Side-chain swaps in a nanobody against a SnoaL-like protein

The target is a SnoaL-like domain-containing protein from Flavobacteriaceae.

Target sequence: MKSATDFVTAFNNFDWTTFRASFTDDATIFYPFWNQAGRMQGKSELKTIWLTIFPEFVDTKNTRKLKINPKDINIQLYPQTAIVTFHLGNGVERLSRRTLVMVKENENWKIAHLHASSVSENKK

Starting nanobody, numbered sequentially along the chain: QVQLVESGGGVVQPGRSLRLSCAASGSLDNINEIGWYRQAPGKQRELVASIVIFLEDYNYADSVKGRFTISRDNSKNTMYLQMNSLKPEDTAVYYCYALKLIPRGRYSLERHIYWGQGTQVTVSS

Computed backbone of the complex, before any changes:
């Protein structure tokens, strides 16, 4: 729980150091954007792609904060692995789902995989 | 490649309401953020409300919180700004915008921002 909370807090504050440190070195990410069907693989691709999507992480003049508010948080805990699921959104226009697959490295929980998807209303 | 057309502006008395619309057309894939800016005479353009789509993150300027609501209707490719309890300080040209991410390769994305032409909102006695 604390590690997942720290990840969201770092994202909301555009804290690159903490955000990046939340992932394993070989972490993979599925994130929805145009025609990108591939996974982000490793911290090098995370840096390249994520900072293009969210340049606020490295903009020293940035004062913007996000208000990402995970809802319906569920944790399936295993000895060295956790699956954390939650959703984002107001429930009116969209429901966005997130899955974190976390692993325990020494005494720290890190994200090994992030899956982000949207469940839009089934628009006609 | 994204076209945005605002409507719904006008002249109203303080305390009244207006609803602005922003209809989008063109290539609408990979739009990551949409929202509204306004610019009053002699002032810099300021953010009013925004949606970061992939995060479901809704943000409002402090001066409009509780009075304005941003929303969208994906079936019509239209977003809205409901403006309640209007004040003379809300007088401005309102612009809708969309931020699009364009993939250029596995490690290369471009950020493109598109603006509407603006719609005048005037709040006066």
């Amino acid at each position: 729980m604390k590690s997942a909370t720290d990840f969201v807090t770092a994202f909301n504050n555009f804290d690159w150091t903490t955000f990046r440190a939340s992932f394993t070195d070989d972490a993979t990410i599925f994130y929805p954007f145009w025609n990108q069907a591939g996974r982000m693989q490793g911290k090098s691709e995370l840096k390249t792609i994520w900072l293009t999507i969210f340049p606020e992480f490295v903009d020293t003049k940035n004062t913007r904060k996000l208000k990402i508010n995970p809802k319906d948080i569920n944790i399936q805990l295993y000895p060295q692995t956790a699956i954390v699921t939650f959703h984002l959104g107001n429930g009116v226009e969209r429901l966005s789902r997130r899955t974190l697959v976390m692993v325990k490295e020494n005494e720290n929980w890190k994200i090994a995989h992030l899956h982000a998807s949207s469940v839009s209303e089934n628009k006609k | 490649q994204v076209q945005l057309v605002e409507s719904g502006g006008g002249v109203v008395q303080p305390g009244r309401s207006l609803r602005l619309s922003c209809a989008a057309s063109g290539s609408l894939d990979n739009i990551n953020e949409i929202g509204w800016y306004r610019q009053a005479p002699g002032k810099q353009r300021e953010l009013v409300a925004s949606i970061v789509i992939f995060l479901e993150d809704y943000n409002y300027a402090d001066s409009v919180k509780g009075r304005f609501t941003i929303s969208r209707d994906n079936s019509k490719n239209t977003m809205y700004l409901q403006m309640n309890s209007l004040k003379p300080e809300d007088t401005a040209v309102y612009y809708c915008y969309a931020l699009k991410l364009i993939p250029r390769g596995r490690y290369s994305l471009e950020r493109h921002i598109y603006w509407g032409q603006g719609t005048q909102v005037t709040v006066s006695s």

All structures and binding outcomes here are computational predictions, and none has been measured.

What does Y58S do, given that the nanobody's Tyr58, in CDR2, has no steady contact with the target? It is expected to hurt, and the variant cannot be placed on the target with confidence. Contacts do not explain this, though the aromatic ring may support the shape of CDR2.

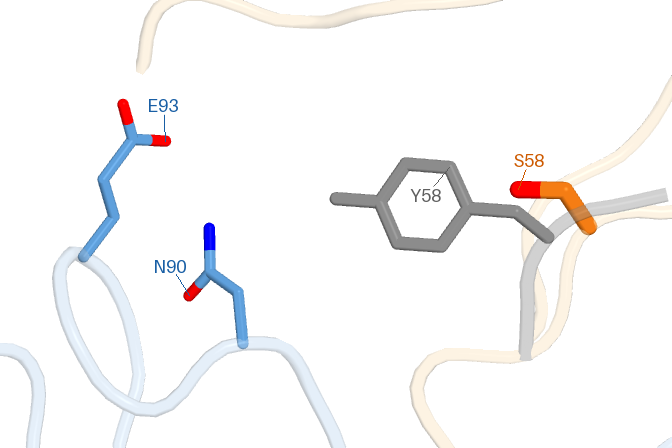
Y58S near target Asn90 and Glu93, with the old side chain gray, the new one orange and target residues blue. The close-ups each come from a single predicted structure, whose polar contacts are dashed; the text goes by what most predictions agree on, which may be fewer bonds.

Glu56 in CDR2 rests against the target's Leu88, Gly89 and Arg94. How does E56T fare? It is predicted to be tolerated, without displacing the parent sequence. Threonine keeps those contacts and adds a hydrogen bond to target Ser96, suggesting that a negative charge is dispensable here.

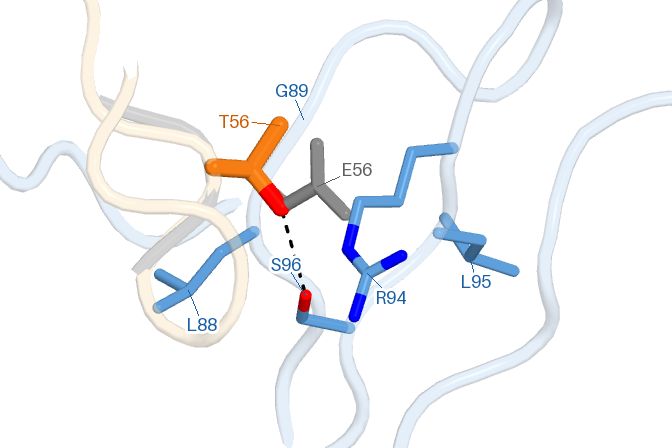
E56T with target Leu88, Gly89, Arg94 and Ser96.

What follows from R111F, when Arg111 in CDR3 hydrogen-bonds to the backbone of target Ile53 and lies against Pro55? The predicted loss is large, and no reliable pose emerges. A phenyl ring cannot donate that hydrogen bond, which may help anchor CDR3.

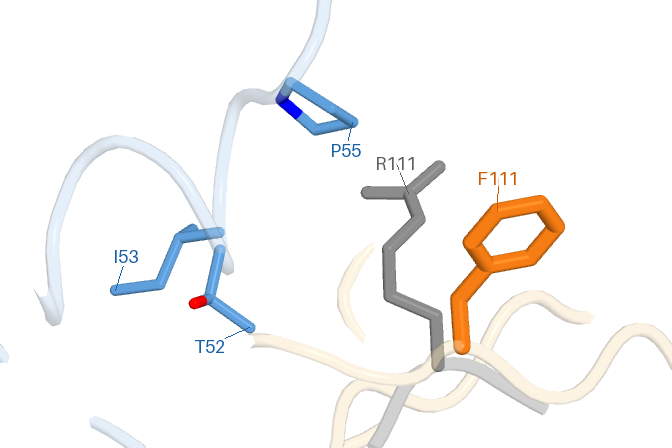
R111F laid onto the earlier design's pose, with target Thr52, Ile53 and Pro55.

Leu109 in CDR3 contacts Thr52 and Ile53 on a target helix. What is the effect of L109F? The modelled interaction is about unchanged, so leucine stays. The ring keeps both contacts and reaches target Gln36, but the nanobody's Arg106 loses its bonds to target Arg39 and Glu45, perhaps cancelling any benefit.

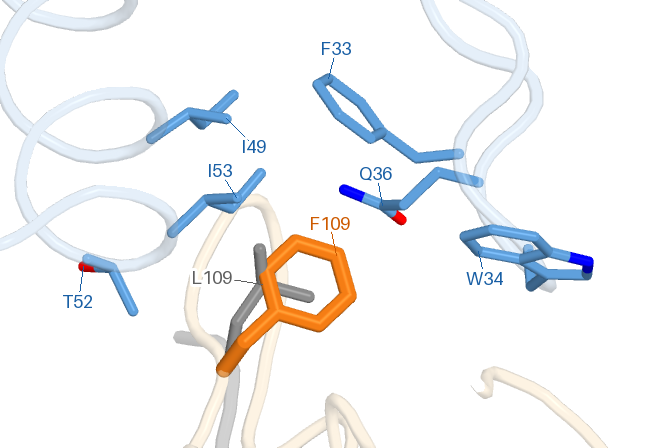
L109F with target Gln36, Thr52 and Ile53.

How does Y107P compare, given that Tyr107 in CDR3 hydrogen-bonds to target Glu45 and leans on Glu45, Thr48 and Ile49? It is a predicted gain, and this variant becomes the parent sequence. Proline gives up the hydrogen bond but still touches Glu45 and Ile49, while the nanobody's Leu109 now meets target Trp34 and its Arg111 meets Thr52. Proline restricts the backbone, so it may hold the loop in a better-fitting shape.

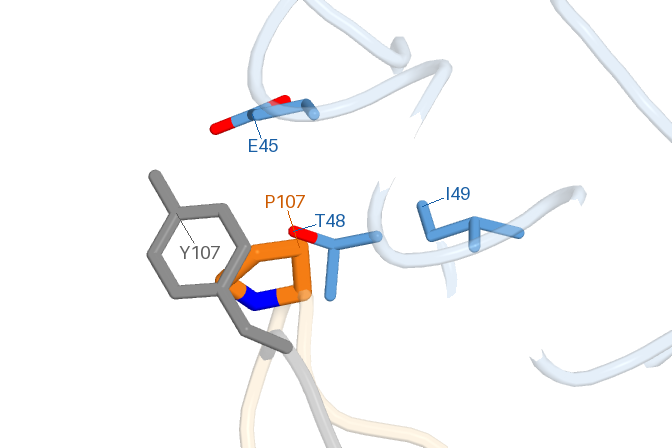
Y107P with target Glu45, Thr48 and Ile49.

Asn32 in CDR1 only grazes target Ile53. What happens with N32F? The modelled interaction gets stronger, and the swap joins Y107P in the parent sequence. Phenylalanine settles against Ile53, while the nanobody's Leu109 moves from Ile53 to Ile49. A nonpolar ring probably covers the isoleucine better than a small polar amide does.

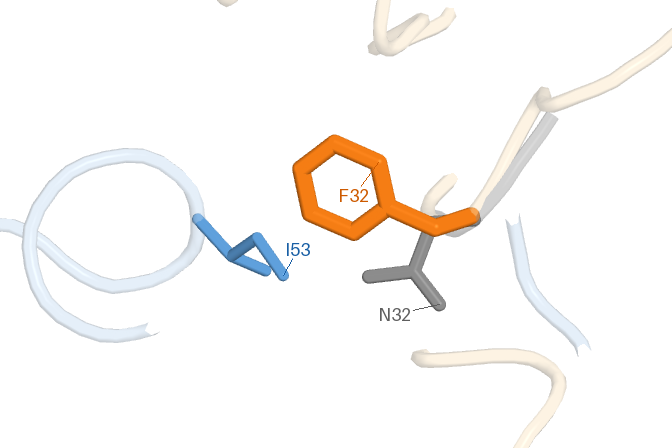
N32F with target Ile53.

In this parent sequence, Pro103 of CDR3 sits against target Gln36. Does P103D change the picture? The prediction hardly moves, and the swap is not kept. Aspartate contacts target Trp34 instead, and the nanobody's Pro107 leaves Glu45 and Ile49, so this part of the loop seems to have some freedom.

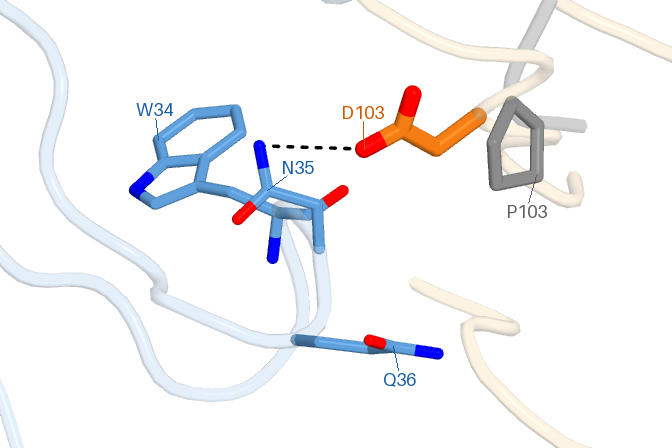
P103D with target Trp34, Asn35 and Gln36.

Asp57 in CDR2 touches target Leu66 and hydrogen-bonds to the backbone of Lys67. What does D57I bring? It is predicted to be very damaging. Isoleucine contacts Leu66 and Ile68 but lacks the hydrogen bond, and the nanobody's Val52 loses touch with target Phe54. Extra nonpolar contact apparently cannot replace a polar link to this target loop.

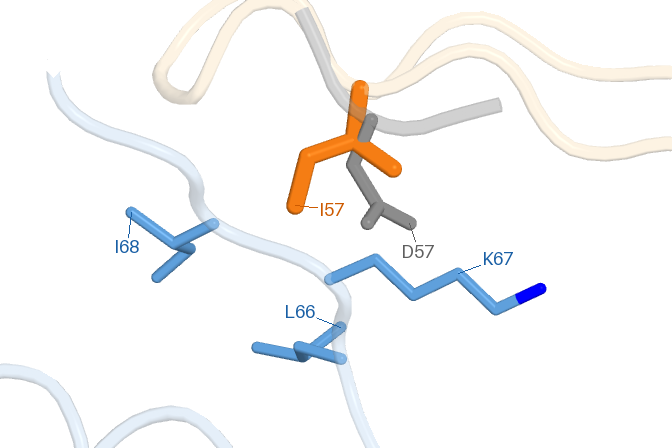
D57I with target Leu66, Lys67 and Ile68.

The nanobody's Tyr58 now lies against target Arg94. How does Y58M perform? The variant is inferior by the score. Methionine leaves Arg94 and just brushes Lys67, and the nanobody's Val52 and Phe54 both lose contact with target Phe54. Together with the serine result, this suggests that the ring helps organize CDR2.

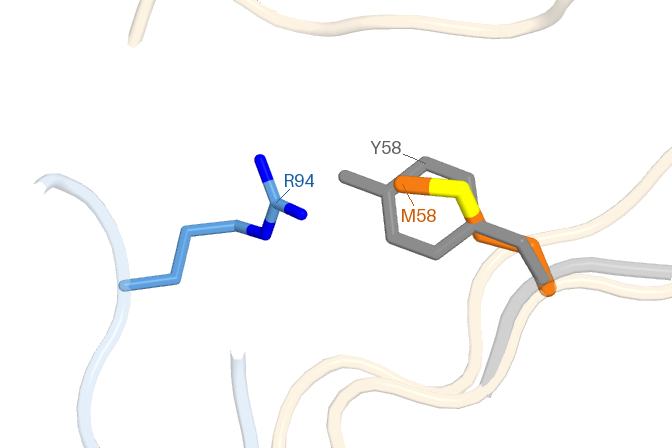
Y58M with target Arg94.

With the nanobody's Leu109 now resting on target Ile49, what does L109H do? It is expected to help, and it is carried into the parent sequence. Histidine touches both Trp34 and Ile49, although the nanobody's Pro107 loses Ile49 and its Arg111 comes near the like-charged target Arg64. A compact, polar ring may suit the space beside the tryptophan. Aromaticity alone may not suffice, since phenylalanine gave no predicted gain in an earlier parent sequence.

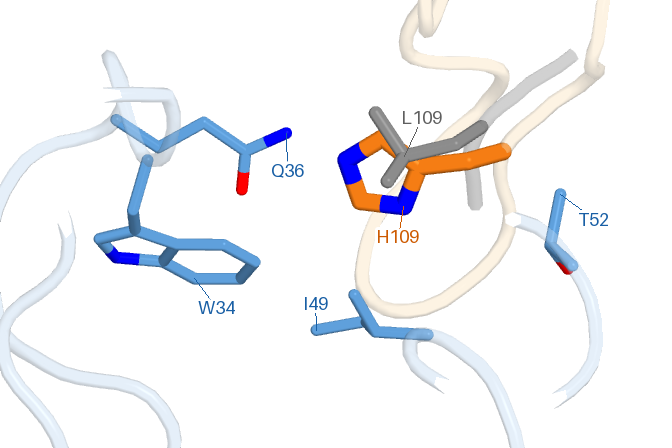
L109H with target Trp34, Gln36, Ile49 and Thr52.

Ser50 in CDR2 makes only marginal contact with target Arg64. What comes of S50Q? The swap is predicted to be neutral and is left out. The longer glutamine forms a hydrogen bond to Arg64, but such a bond may be worth little more than the bonds to water it replaces.

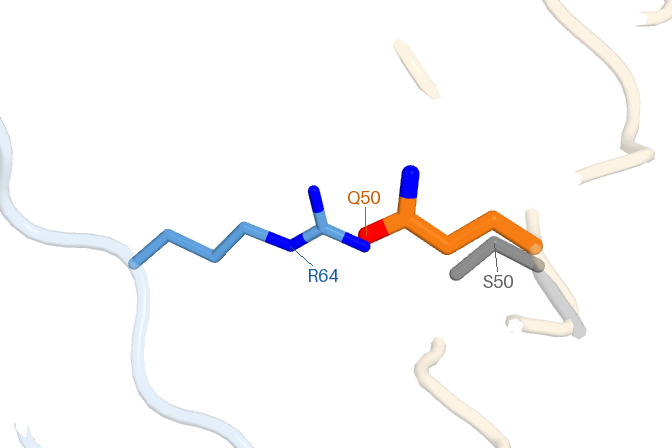
S50Q with target Arg64.

Arg106 in CDR3 touches target Trp34, hydrogen-bonds to the backbone of Arg39 and forms a salt bridge with Glu45. How does R106F turn out? The modelled interaction stays about level, and arginine is retained. Phenylalanine lies against Trp34, Arg39, Met40 and Ile49, so broader packing seems to compensate for the lost polar bonds.

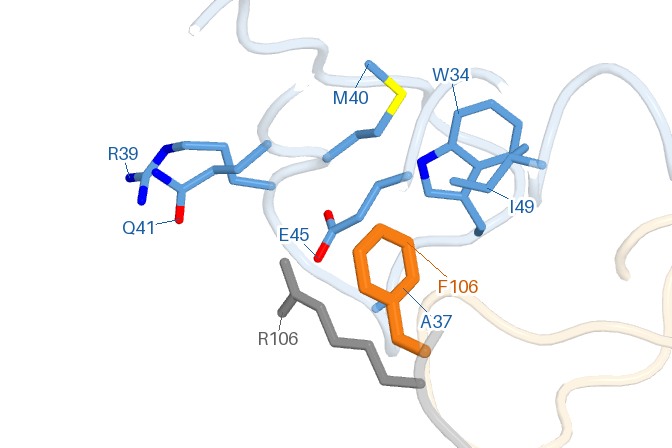
R106F with target Trp34, Arg39, Met40, Glu45 and Ile49.

What about E33A, where Glu33 in CDR1 forms a salt bridge with target Arg64? It is expected to hurt badly, and the complex can no longer be modelled with confidence. Alanine cannot pair with the arginine, so this salt bridge probably helps to position the nanobody.

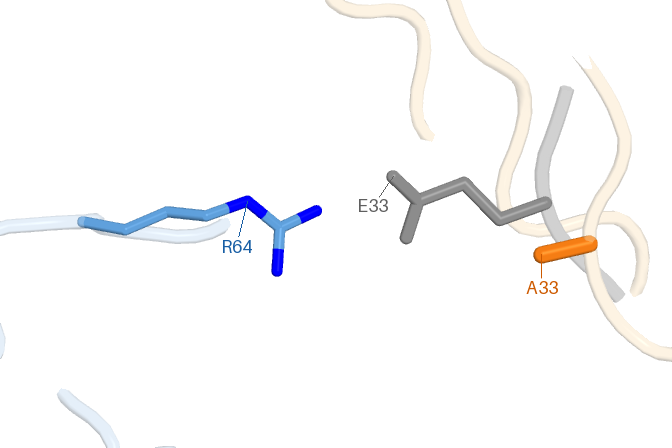
E33A with target Arg64.

Ser108 in CDR3 scarcely reaches target Thr48. What is the result of S108T? No real difference is predicted, and the parent sequence stands. Threonine is just as loosely engaged, so its extra methyl group likely has little to bury. Elsewhere, the nanobody's Phe32 picks up target Phe33, without evident benefit.

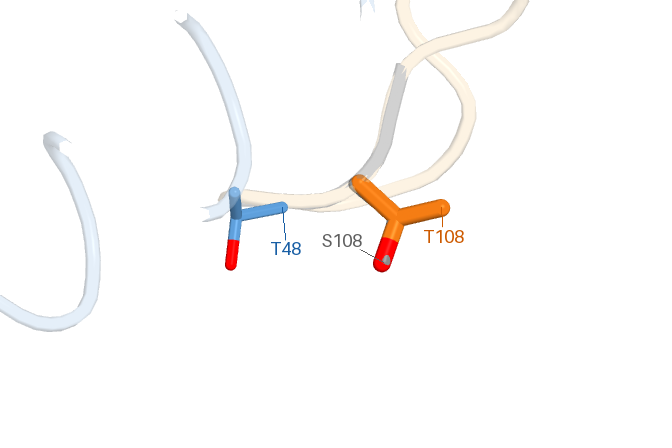
S108T with target Thr48.

The nanobody's Glu56 still meets target Leu88, Gly89 and Arg94. How does E56A compare? It brings a large predicted loss. Alanine touches only Leu88, and the neighboring Tyr58 comes away from target Arg94. Since uncharged threonine was tolerated, the likely requirement is enough bulk, perhaps with a polar group, to cover this patch.

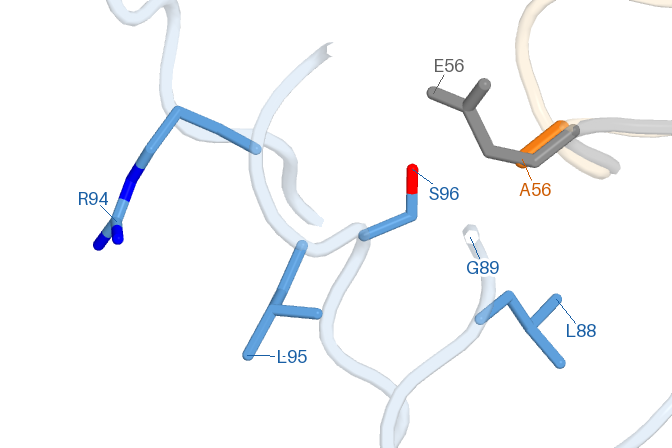
E56A with target Leu88, Gly89 and Arg94.

His109 in CDR3 contacts target Trp34 and Ile49. Where does H109I lead? The modelled interaction gets weaker. Isoleucine lies along the helix at Ile49, Thr52 and Ile53 but gives up Trp34. Histidine's fit against the tryptophan may therefore matter more than added nonpolar contact with the helix.

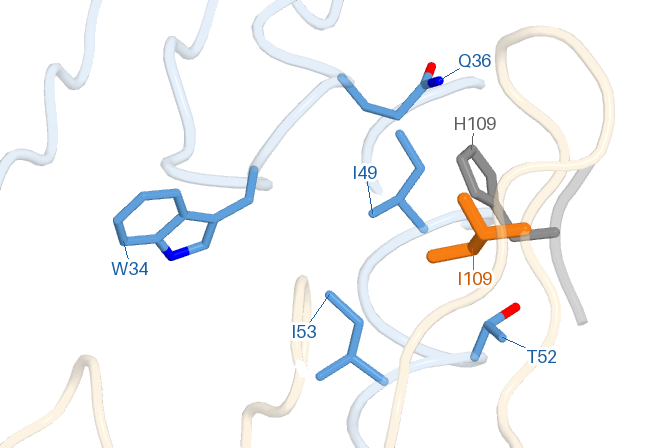
H109I with target Trp34, Ile49, Thr52 and Ile53.

Leu55 in CDR2 nestles against target Phe11 and Ile68. What does L55F do there? It is predicted to be strongly damaging. Phenylalanine reaches the same residues, but the pose shifts. The nanobody's Ala24 and Ile31 meet target Trp34, while its Tyr58 loses Arg94, Arg106 loses the Arg39 hydrogen bond and His109 loses Trp34. The ring is probably too bulky for a site that leucine already fills.

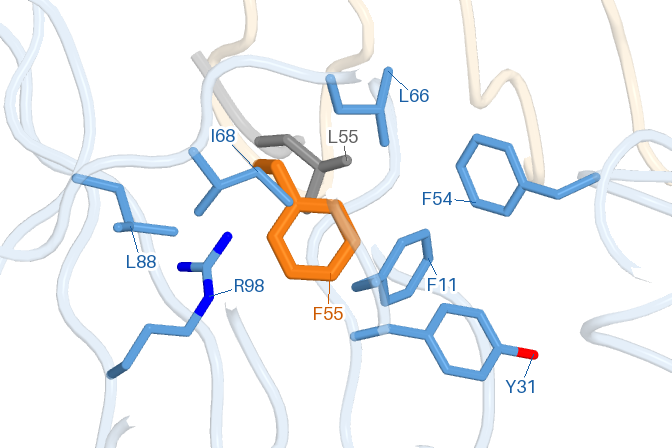
L55F with target Phe11, Tyr31, Phe54, Leu66 and Ile68.

The best design overall carries N32F/Y107P/L109H. It is predicted to be far superior to the starting nanobody, though its modelled interface is only moderately confident.

Final sequence: QVQLVESGGGVVQPGRSLRLSCAASGSLDNIFEIGWYRQAPGKQRELVASIVIFLEDYNYADSVKGRFTISRDNSKNTMYLQMNSLKPEDTAVYYCYALKLIPRGRPSHERHIYWGQGTQVTVSS

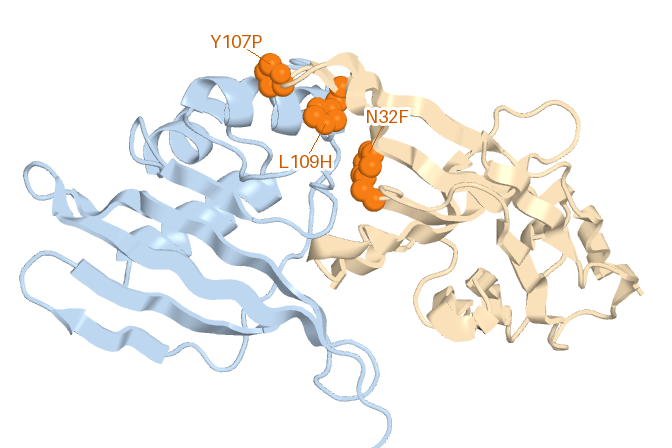
The final complex, with the target pale blue, the nanobody pale orange and the side chains changed by N32F/Y107P/L109H as orange spheres.

Against this target, the predictions favor keeping a set of polar anchors: the nanobody's Glu33 paired with target Arg64, Asp57 bonded to the backbone of Lys67, and Arg111 bonded to the backbone of Ile53. In CDR2 they favor leucine at 55 against target Phe11 and Ile68, glutamate or threonine at 56 beside Leu88 and Arg94, and tyrosine at 58. The nanobody's Phe54, never varied, also lies against target Tyr31, Phe33, Ile53 and Phe54.

Along the target helix and nearby Trp34, the predictions favor phenylalanine at nanobody position 32, proline at 107 and histidine at 109. Positions 50, 103, 106 and 108 tolerate the swaps tried but show no predicted gain. The changes to avoid are nonpolar replacements for the anchors at 33, 57 and 111, a bulky ring at 55, alanine at 56, loss of the ring at 58 and isoleucine in place of histidine at 109.